# Designing a nanobody against the SKAP1 PH domain

The target is the PH domain of human Src kinase-associated phosphoprotein 1: NVIKQGYLEKKSKDHSFFGSEWQKRWCVVSRGLFYYYANEKSKQPKGTFLIKGYGVRMAPHLRRDSKKESCFELTSQDRRSYEFTATSPAEARDWVDQISFLLK

The starting binder is this nanobody: QWQLVESGGGLVQAGGSLRLSCTASGFTISGELSAWYRQTAGNEREWVAFIFNEDNLEYAKSVKGRFTISRDNAKNTVYLQMNSLKPEDTAVYYCATIKPSPSGGVTEHWGQGTPVTVSS

Co-folded model of the target and the binder:
């Protein structure tokens, strides 16, 4: 079952010393998986991870510009973090709420 | 026609090790998500581990540190190395491949399962 899908900016694993390398990704949450593609027509994901074991929250600290209120993140004690900017604050809240529901 | 065939299950004493194999035919597993699940009678299948690539793999908390998932693309095979086995690891182990689509659908292919029994 698809819970939510859409374009997000995803922060790259490696970033320049000037900060963010945000890359547009088609993102999908389904069956406990978060997966992301270069675009919605891509045949294979660029990456995937299980959401179990993560916390999800709004993350305005990730940016210093007008998009800060559209940021959210998934964090874990012992796994890498994933950082996203949605198309709006409301869309970010919706991603957070829906992923939070799956994590309960 | 595709197939996923698990092998390597069996009976082993607690503390022992087994290596499960899952060989695909009819499709290539590189670039797809591969996973191991396990199931005891009367329960839902429980996720054990997945691998997408060397930098993108995960384990269930109950097996982390004891089990290792790996993939040999040349042999079109996914492995689960199970060390320090406990009676609680007794289950039928299933290999699965998961092909997500950008429209949000997921195509799952499952093997027949290989039984593992860990005696005390």
């Amino acid at each position: 079952n698809v819970i939510k899908q859409g374009y997000l900016e995803k922060k790259s694993k490696d970033h320049s010393f000037f900060g963010s390398e945000w890359q547009k990704r088609w993102c999908v949450v389904s069956r406990g998986l978060f997966y992301y593609y270069a675009n919605e027509k891509s045949k294979q994901p660029k990456g995937t991870f299980l959401i179990k074991g993560y916390g999800v929250r709004m993350a305005p600290h990730l940016r210093r510009d007008s998009k800060k209120e559209s940021c959210f993140e998934l964090t874990s004690q012992d796994r890498r973090s994933y950082e996203f900017t949605a198309t709006s604050p409301a869309e970010a809240r919706d991603w957070v709420d829906q992923i939070s529901f799956l994590l309960k | 026609q595709w197939q996923l065939v698990e092998s390597g299950g069996g009976l082993v004493q607690a503390g022992g090790s087994l290596r499960l194999s899952c060989t695909a035919s009819g499709f290539t597993i590189s670039g797809e998500l591969s996973a191991w699940y396990r199931q005891t009678a009367g329960n839902e299948r429980e996720w054990v581990a997945f691998i997408f690539n060397e930098d993108n793999l995960e384990y269930a908390k109950s097996v982390k540190g004891r089990f290792t998932i790996s993939r040999d693309n040349a042999k079109n095979t996914v492995y689960l190395q199970m060390n320090s086995l406990k009676p609680e690891d007794t289950a039928v182990y299933y290999c699965a491949t998961i092909k997500p689509s950008p429209s949000g659908g997921v195509t799952e292919h499952w093997g027949q399962g290989t039984p593992v029994t860990v005696s005390s």

The site spans target strands carrying W26, L33, Y35, Y37 and K46 through L50, plus loop residues such as R31, P45 and R79. Numbering runs sequentially along each chain, without an antibody scheme. All structures and binding outcomes here are computed predictions, not measurements. Each trial changes the best design so far, called the parent sequence, and is compared with it.

Trial 1. Is the F50W variant a weaker or stronger partner for the target? Result: Weaker, by prediction. In CDR2, either ring rests against target F49 and L50. The larger tryptophan gains no new partner and may fit this hydrophobic patch less neatly.

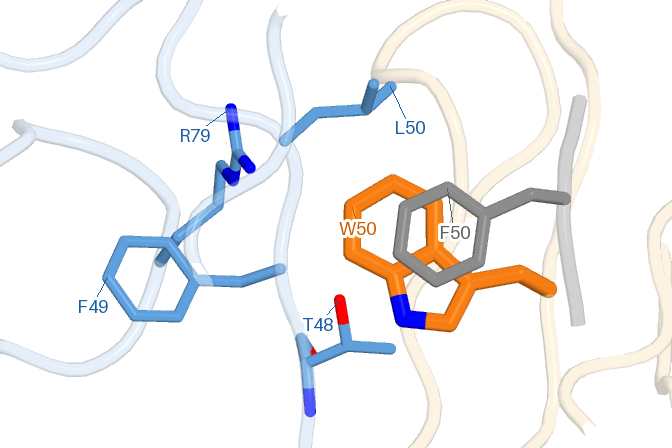
F50W near target T48, F49, L50 and R79, with the old side chain gray, the new one orange and target residues blue. Each close-up shows one of several predicted models, with close polar atoms joined by dashes; some don't hold up in repeat predictions, and the text doesn't count them.

Trial 2. Is the nanobody a worse binder after S101R? Result: Yes, it is predicted to bind far worse. S101 in CDR3 hydrogen-bonds to target Y37 through its backbone. Arginine could do likewise, but the variant has no reliable placement, so the contacts leave the loss unexplained.

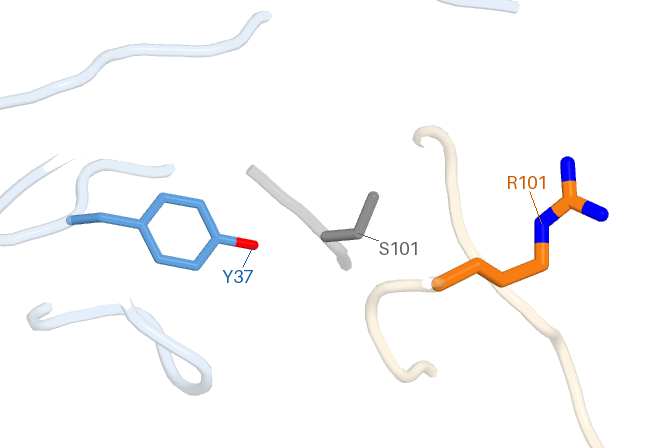
S101R laid onto the parent's pose, beside target Y37.

Trial 3. Could F52L give the binder a tighter hold? Result: No, the modelled hold is looser. The CDR2 ring of F52 lies across target P45, G47 and T48. Leucine may cover that stretch less well in this parent, though its position is uncertain.

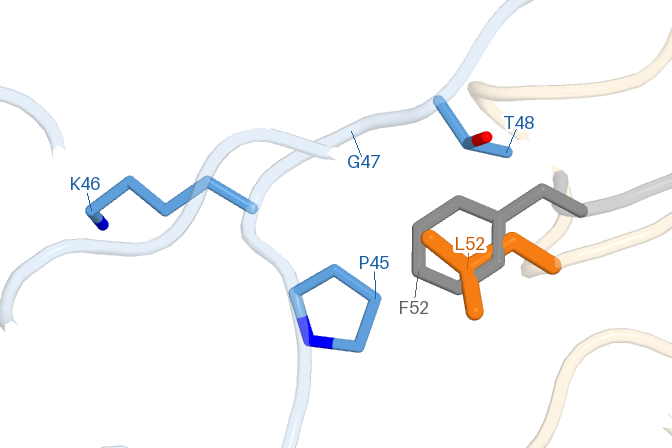
F52L with target P45, K46, G47 and T48.

Trial 4. How would binding shift with L33F/G105P? Result: It is expected to weaken. Binder L33 in CDR1 meets target L33 and T48, while G105 in CDR3 grazes target V2 and Y35. The variant's pose is unclear, and either added bulk or a stiffer loop could be responsible.

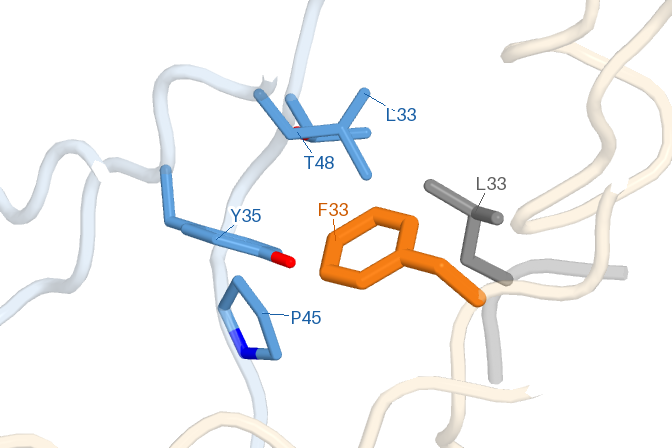
L33F with target L33, Y35, P45 and T48.

Trial 5. Is there any binding benefit from P100L? Result: Yes, a predicted benefit. The CDR3 proline sits against target Y35, with a backbone hydrogen bond to target Y37. Leucine loses that bond but keeps Y35 and reaches target P45, suggesting that wider hydrophobic contact pays off. P100L joins the parent sequence.

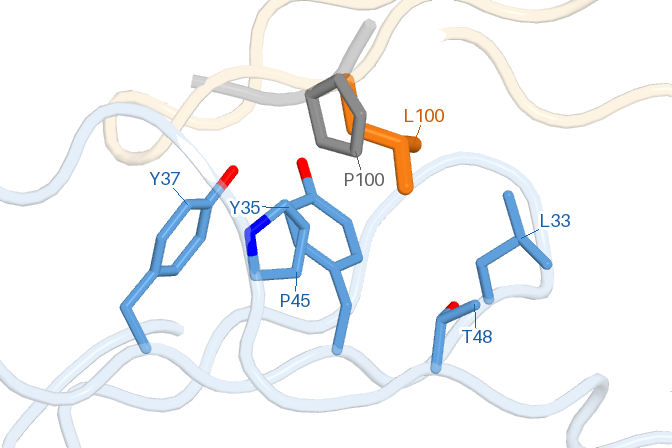
P100L with target L33, Y35, Y37, P45 and T48.

Trial 6. Is the F52I/N56T variant a weaker or stronger partner? Result: Much weaker, the prediction says. In CDR2, F52 contacts target P45 and T48, and N56 hydrogen-bonds to the T48 backbone. No dependable pose emerges, but two side chains that branch near the backbone may struggle to reproduce those contacts.

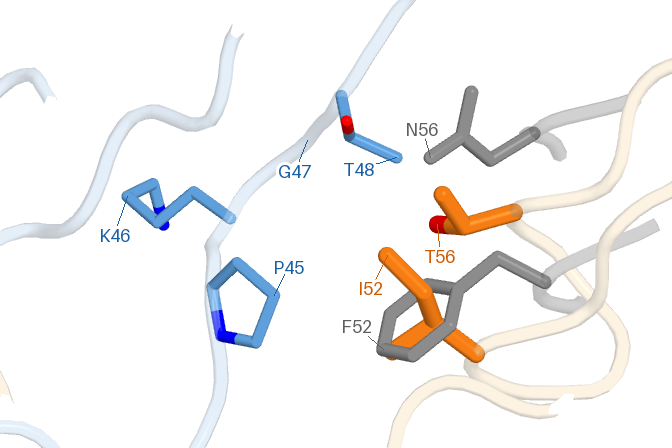
F52I/N56T with target P45 through T48.

Trial 7. With L100 in place, is the nanobody a worse binder after S101R? Result: Yes, its computed binding is far worse. The S101 backbone now bonds to both target Y35 and Y37. The variant again cannot be placed with confidence, so L100 alone does not appear to accommodate arginine.

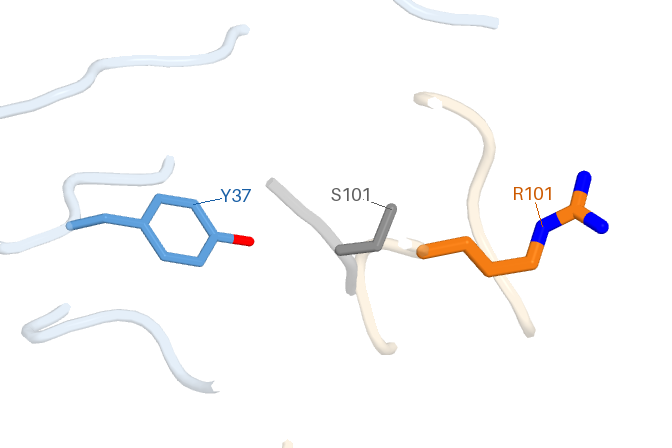
S101R beside target Y37.

Trial 8. Could L33M/F52R tighten the hold? Result: No, the predicted hold is far looser. Binder L33 touches target L33, and F52 covers target P45 and T48. The new contacts are uncertain. Putting a charge against this uncharged surface is plausibly costly, although methionine may contribute too.

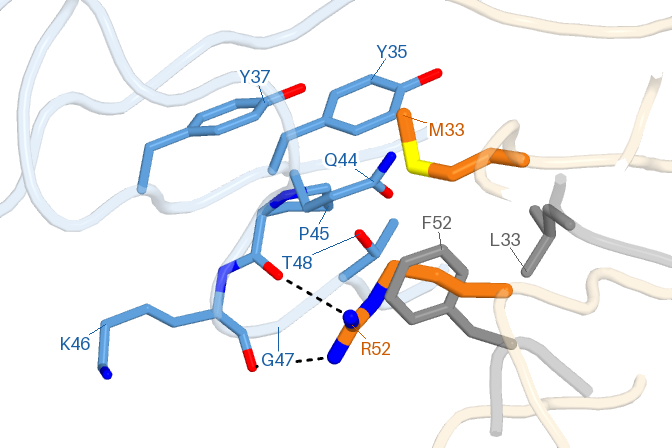
L33M/F52R with target Y35, Y37 and Q44 through T48.

Trial 9. How would binding shift if the binder took on G104A? Result: It is predicted to weaken sharply. G104 in CDR3 makes a backbone hydrogen bond to target S30, and the variant finds no convincing pose. Even a methyl group may crowd this spot or disfavor a backbone shape that glycine permits.

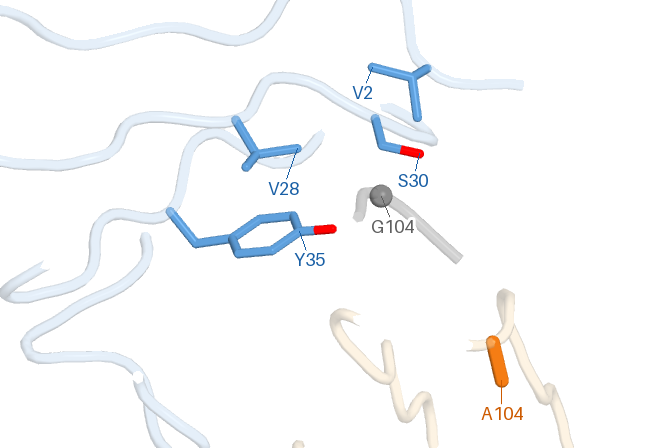
G104A laid onto the parent's pose, with target V2, V28, S30 and Y35.

Trial 10. Does G105Y bring any binding benefit? Result: Yes, a computed benefit. Glycine only brushes target Y35, and tyrosine only brushes target V2, so the contacts do not explain this CDR3 gain. G105Y is carried forward.

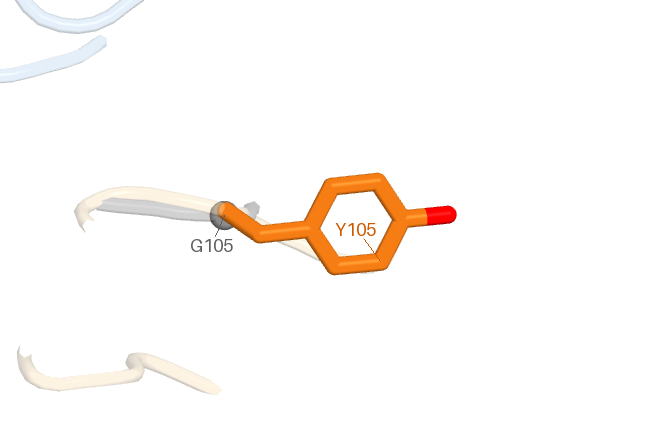
G105Y, with no target residue close enough to draw.

Trial 11. Is the S101R/V106N variant a weaker or stronger partner? Result: Stronger, as modelled, and both changes are kept. R101 retains serine's backbone bonds to target Y35 and Y37. Position 106 trades packing against target R31 for a hydrogen bond to Y35, a natural job for an amide. Binder L100 also gains a backbone bond to target Y37, and Y105 settles against target I3. Arginine's earlier penalty seems to depend on its neighbors, with N106, Y105 or both perhaps relieving it.

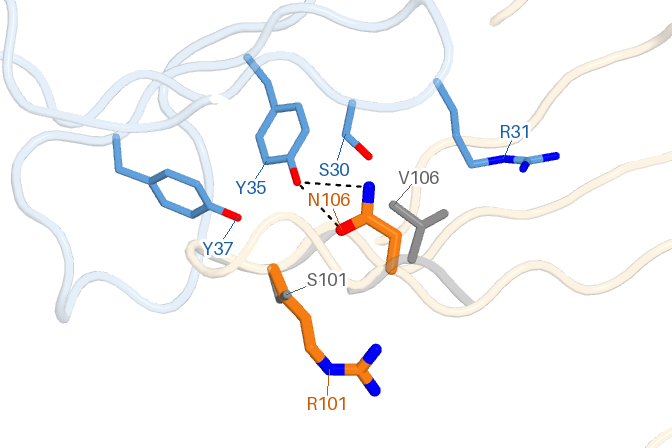
S101R/V106N with target S30, R31, Y35 and Y37.

Trial 12. Is the nanobody a worse binder after F52Y/P102L? Result: Yes, far worse by prediction. Y52 keeps the ring's contacts, adds target G47 and hydrogen-bonds to the target P45 backbone, while binder K61 picks up target D78. In CDR3, however, L102 keeps only target E40, losing proline's packing on Y37 and backbone bond to W26. That loss is the likelier cause, though neither change is tested alone.

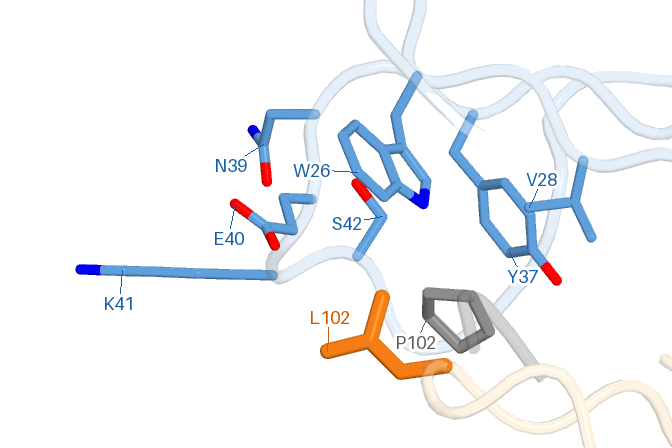
P102L with nearby target residues including W26, Y37 and E40.

Trial 13. Could L100F/P102L give a tighter hold? Result: No, a much looser one is predicted. Binder L100 and P102 together engage target W26, Y35, Y37, E40 and P45. The variant has no trustworthy pose. A bulky ring, the loss of proline's rigidity or both may disturb CDR3.

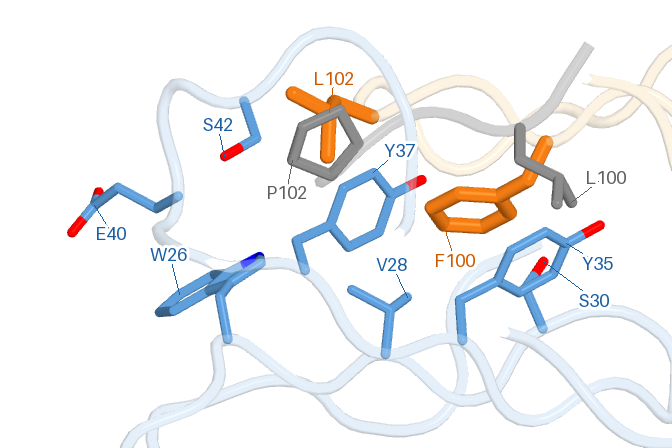
L100F/P102L with target residues including W26, Y35, Y37 and E40.

Trial 14. How would binding shift with N106D? Result: It is expected to weaken greatly. N106 hydrogen-bonds to target Y35, whereas aspartate's placement is unresolved. The two are similar in size, which points to the added negative charge or the lost hydrogen-bond donor.

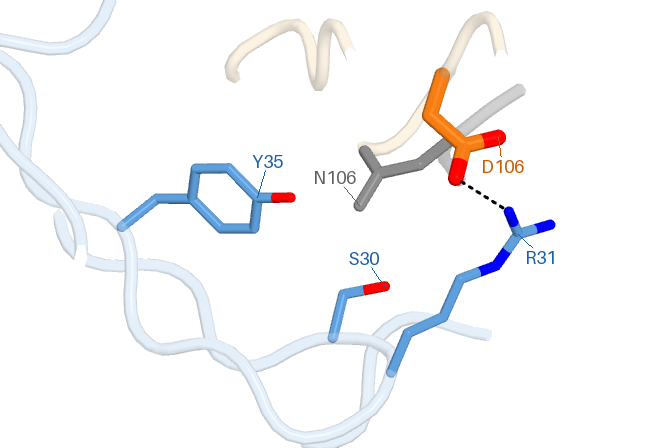
N106D with target S30, R31 and Y35.

Trial 15. Any binding benefit from L100F/P102W? Result: None. It is a large predicted liability. Two big aromatics replace the leucine on target Y35 and P45 and the proline on target Y37 and E40, and no clear pose results. As in trial 13, the loop may need its smaller side chains to fit.

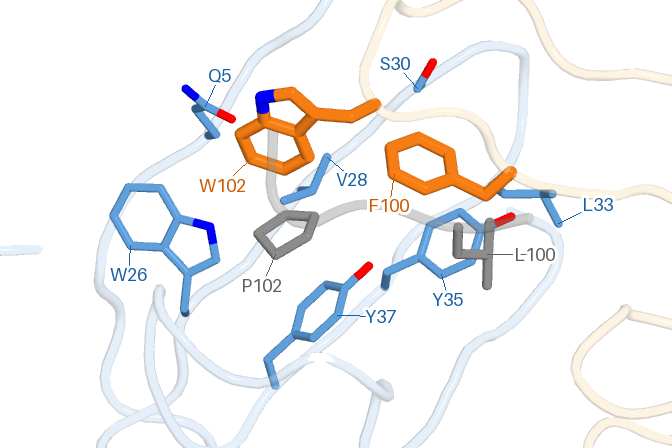
L100F/P102W with target residues including W26, V28, Y35 and Y37.

Trial 16. Is the E32L/F52L variant a weaker or stronger partner? Result: Stronger, by prediction, and both changes enter the parent sequence. L52 keeps target P45 and T48 and adds G47, while binder N56 loses its bond to the T48 backbone. Position 32 in CDR1 has no consistent target contact before or after. Since F52L alone fares worse in trial 3, the difference may come indirectly from E32L or from the altered CDR3.

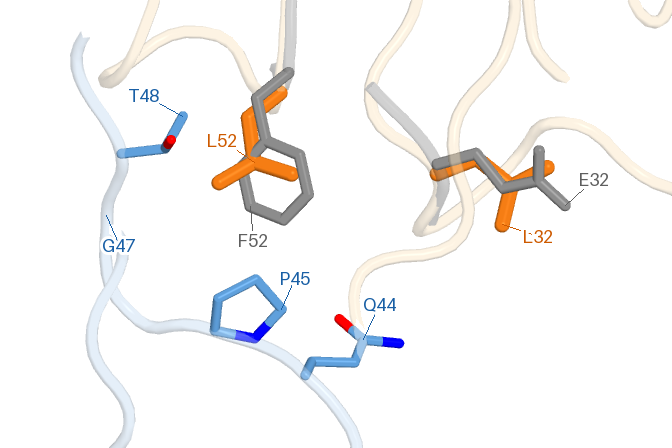
E32L/F52L with target Q44, P45, G47 and T48.

Trial 17. Is the nanobody a worse binder after N56T/I98L? Result: Yes, it is predicted to bind worse. Either residue at binder position 56 rests on target G47, and either at 98 in CDR3 just skims target L33. These unchanged contacts offer no explanation.

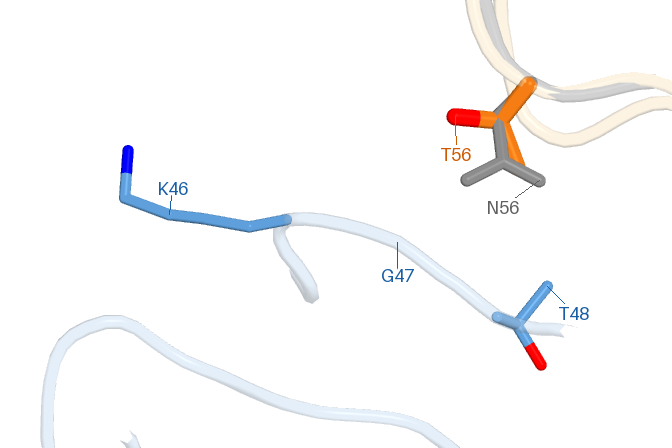
N56T with target K46, G47 and T48.

Trial 18. Could G31N tighten the hold? Result: No, the modelled hold stays similar. In CDR1, asparagine turns a glancing contact with target Q44 into packing, and binder N56 regains its bond to the target T48 backbone. The cost of stripping water from polar groups may offset these additions. G31N is not kept.

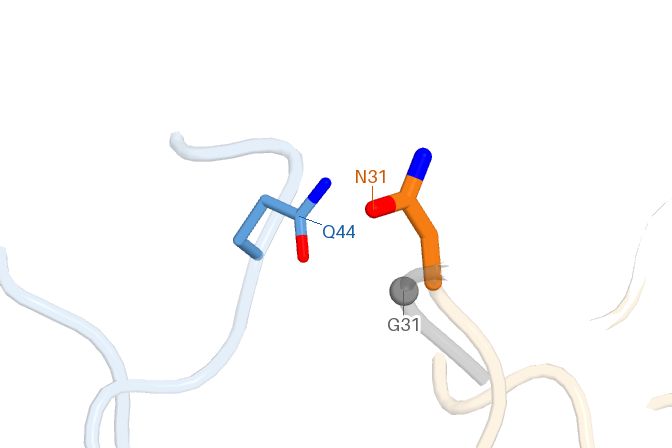
G31N beside target Q44.

The best design comes from trial 16 and carries E32L/F52L/P100L/S101R/G105Y/V106N. It is predicted to bind far better than the start, with a confidently modelled interface.

Its sequence is: QWQLVESGGGLVQAGGSLRLSCTASGFTISGLLSAWYRQTAGNEREWVAFILNEDNLEYAKSVKGRFTISRDNAKNTVYLQMNSLKPEDTAVYYCATIKLRPSGYNTEHWGQGTPVTVSS

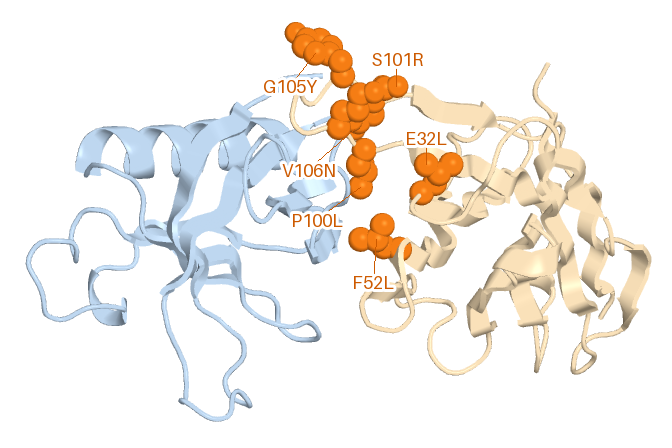
The whole final complex, with the target pale blue, the binder pale orange and side chains that differ from the start as orange spheres.

The predictions favor a CDR3 that lies against target Y35 and Y37. That means leucine at 100 to reach target P45, backbone hydrogen bonds from 100 and 101, proline at 102 by target W26, glycine at 104 by target S30 and a neutral amide at 106. Tyrosine is favored at 105, where it ends up against target I3.

Elsewhere, the favored design is largely hydrophobic: binder L33 meets target L33, W47 and F50 cover target L50, and L52 spans target P45, G47 and T48. Binder N56 rests on target G47, and the acidic E58 and E108 form salt bridges with target R79 and R31 respectively, though no trial tests those bridges.

The predictions argue against tryptophan at 50, alanine at 104 and aspartate at 106. Paired changes also cast doubt on bulkier residues at 100 and 102, arginine at 52 and threonine at 56. R101 and L52 are favored only in combination with other changes, so neither should be borrowed on its own.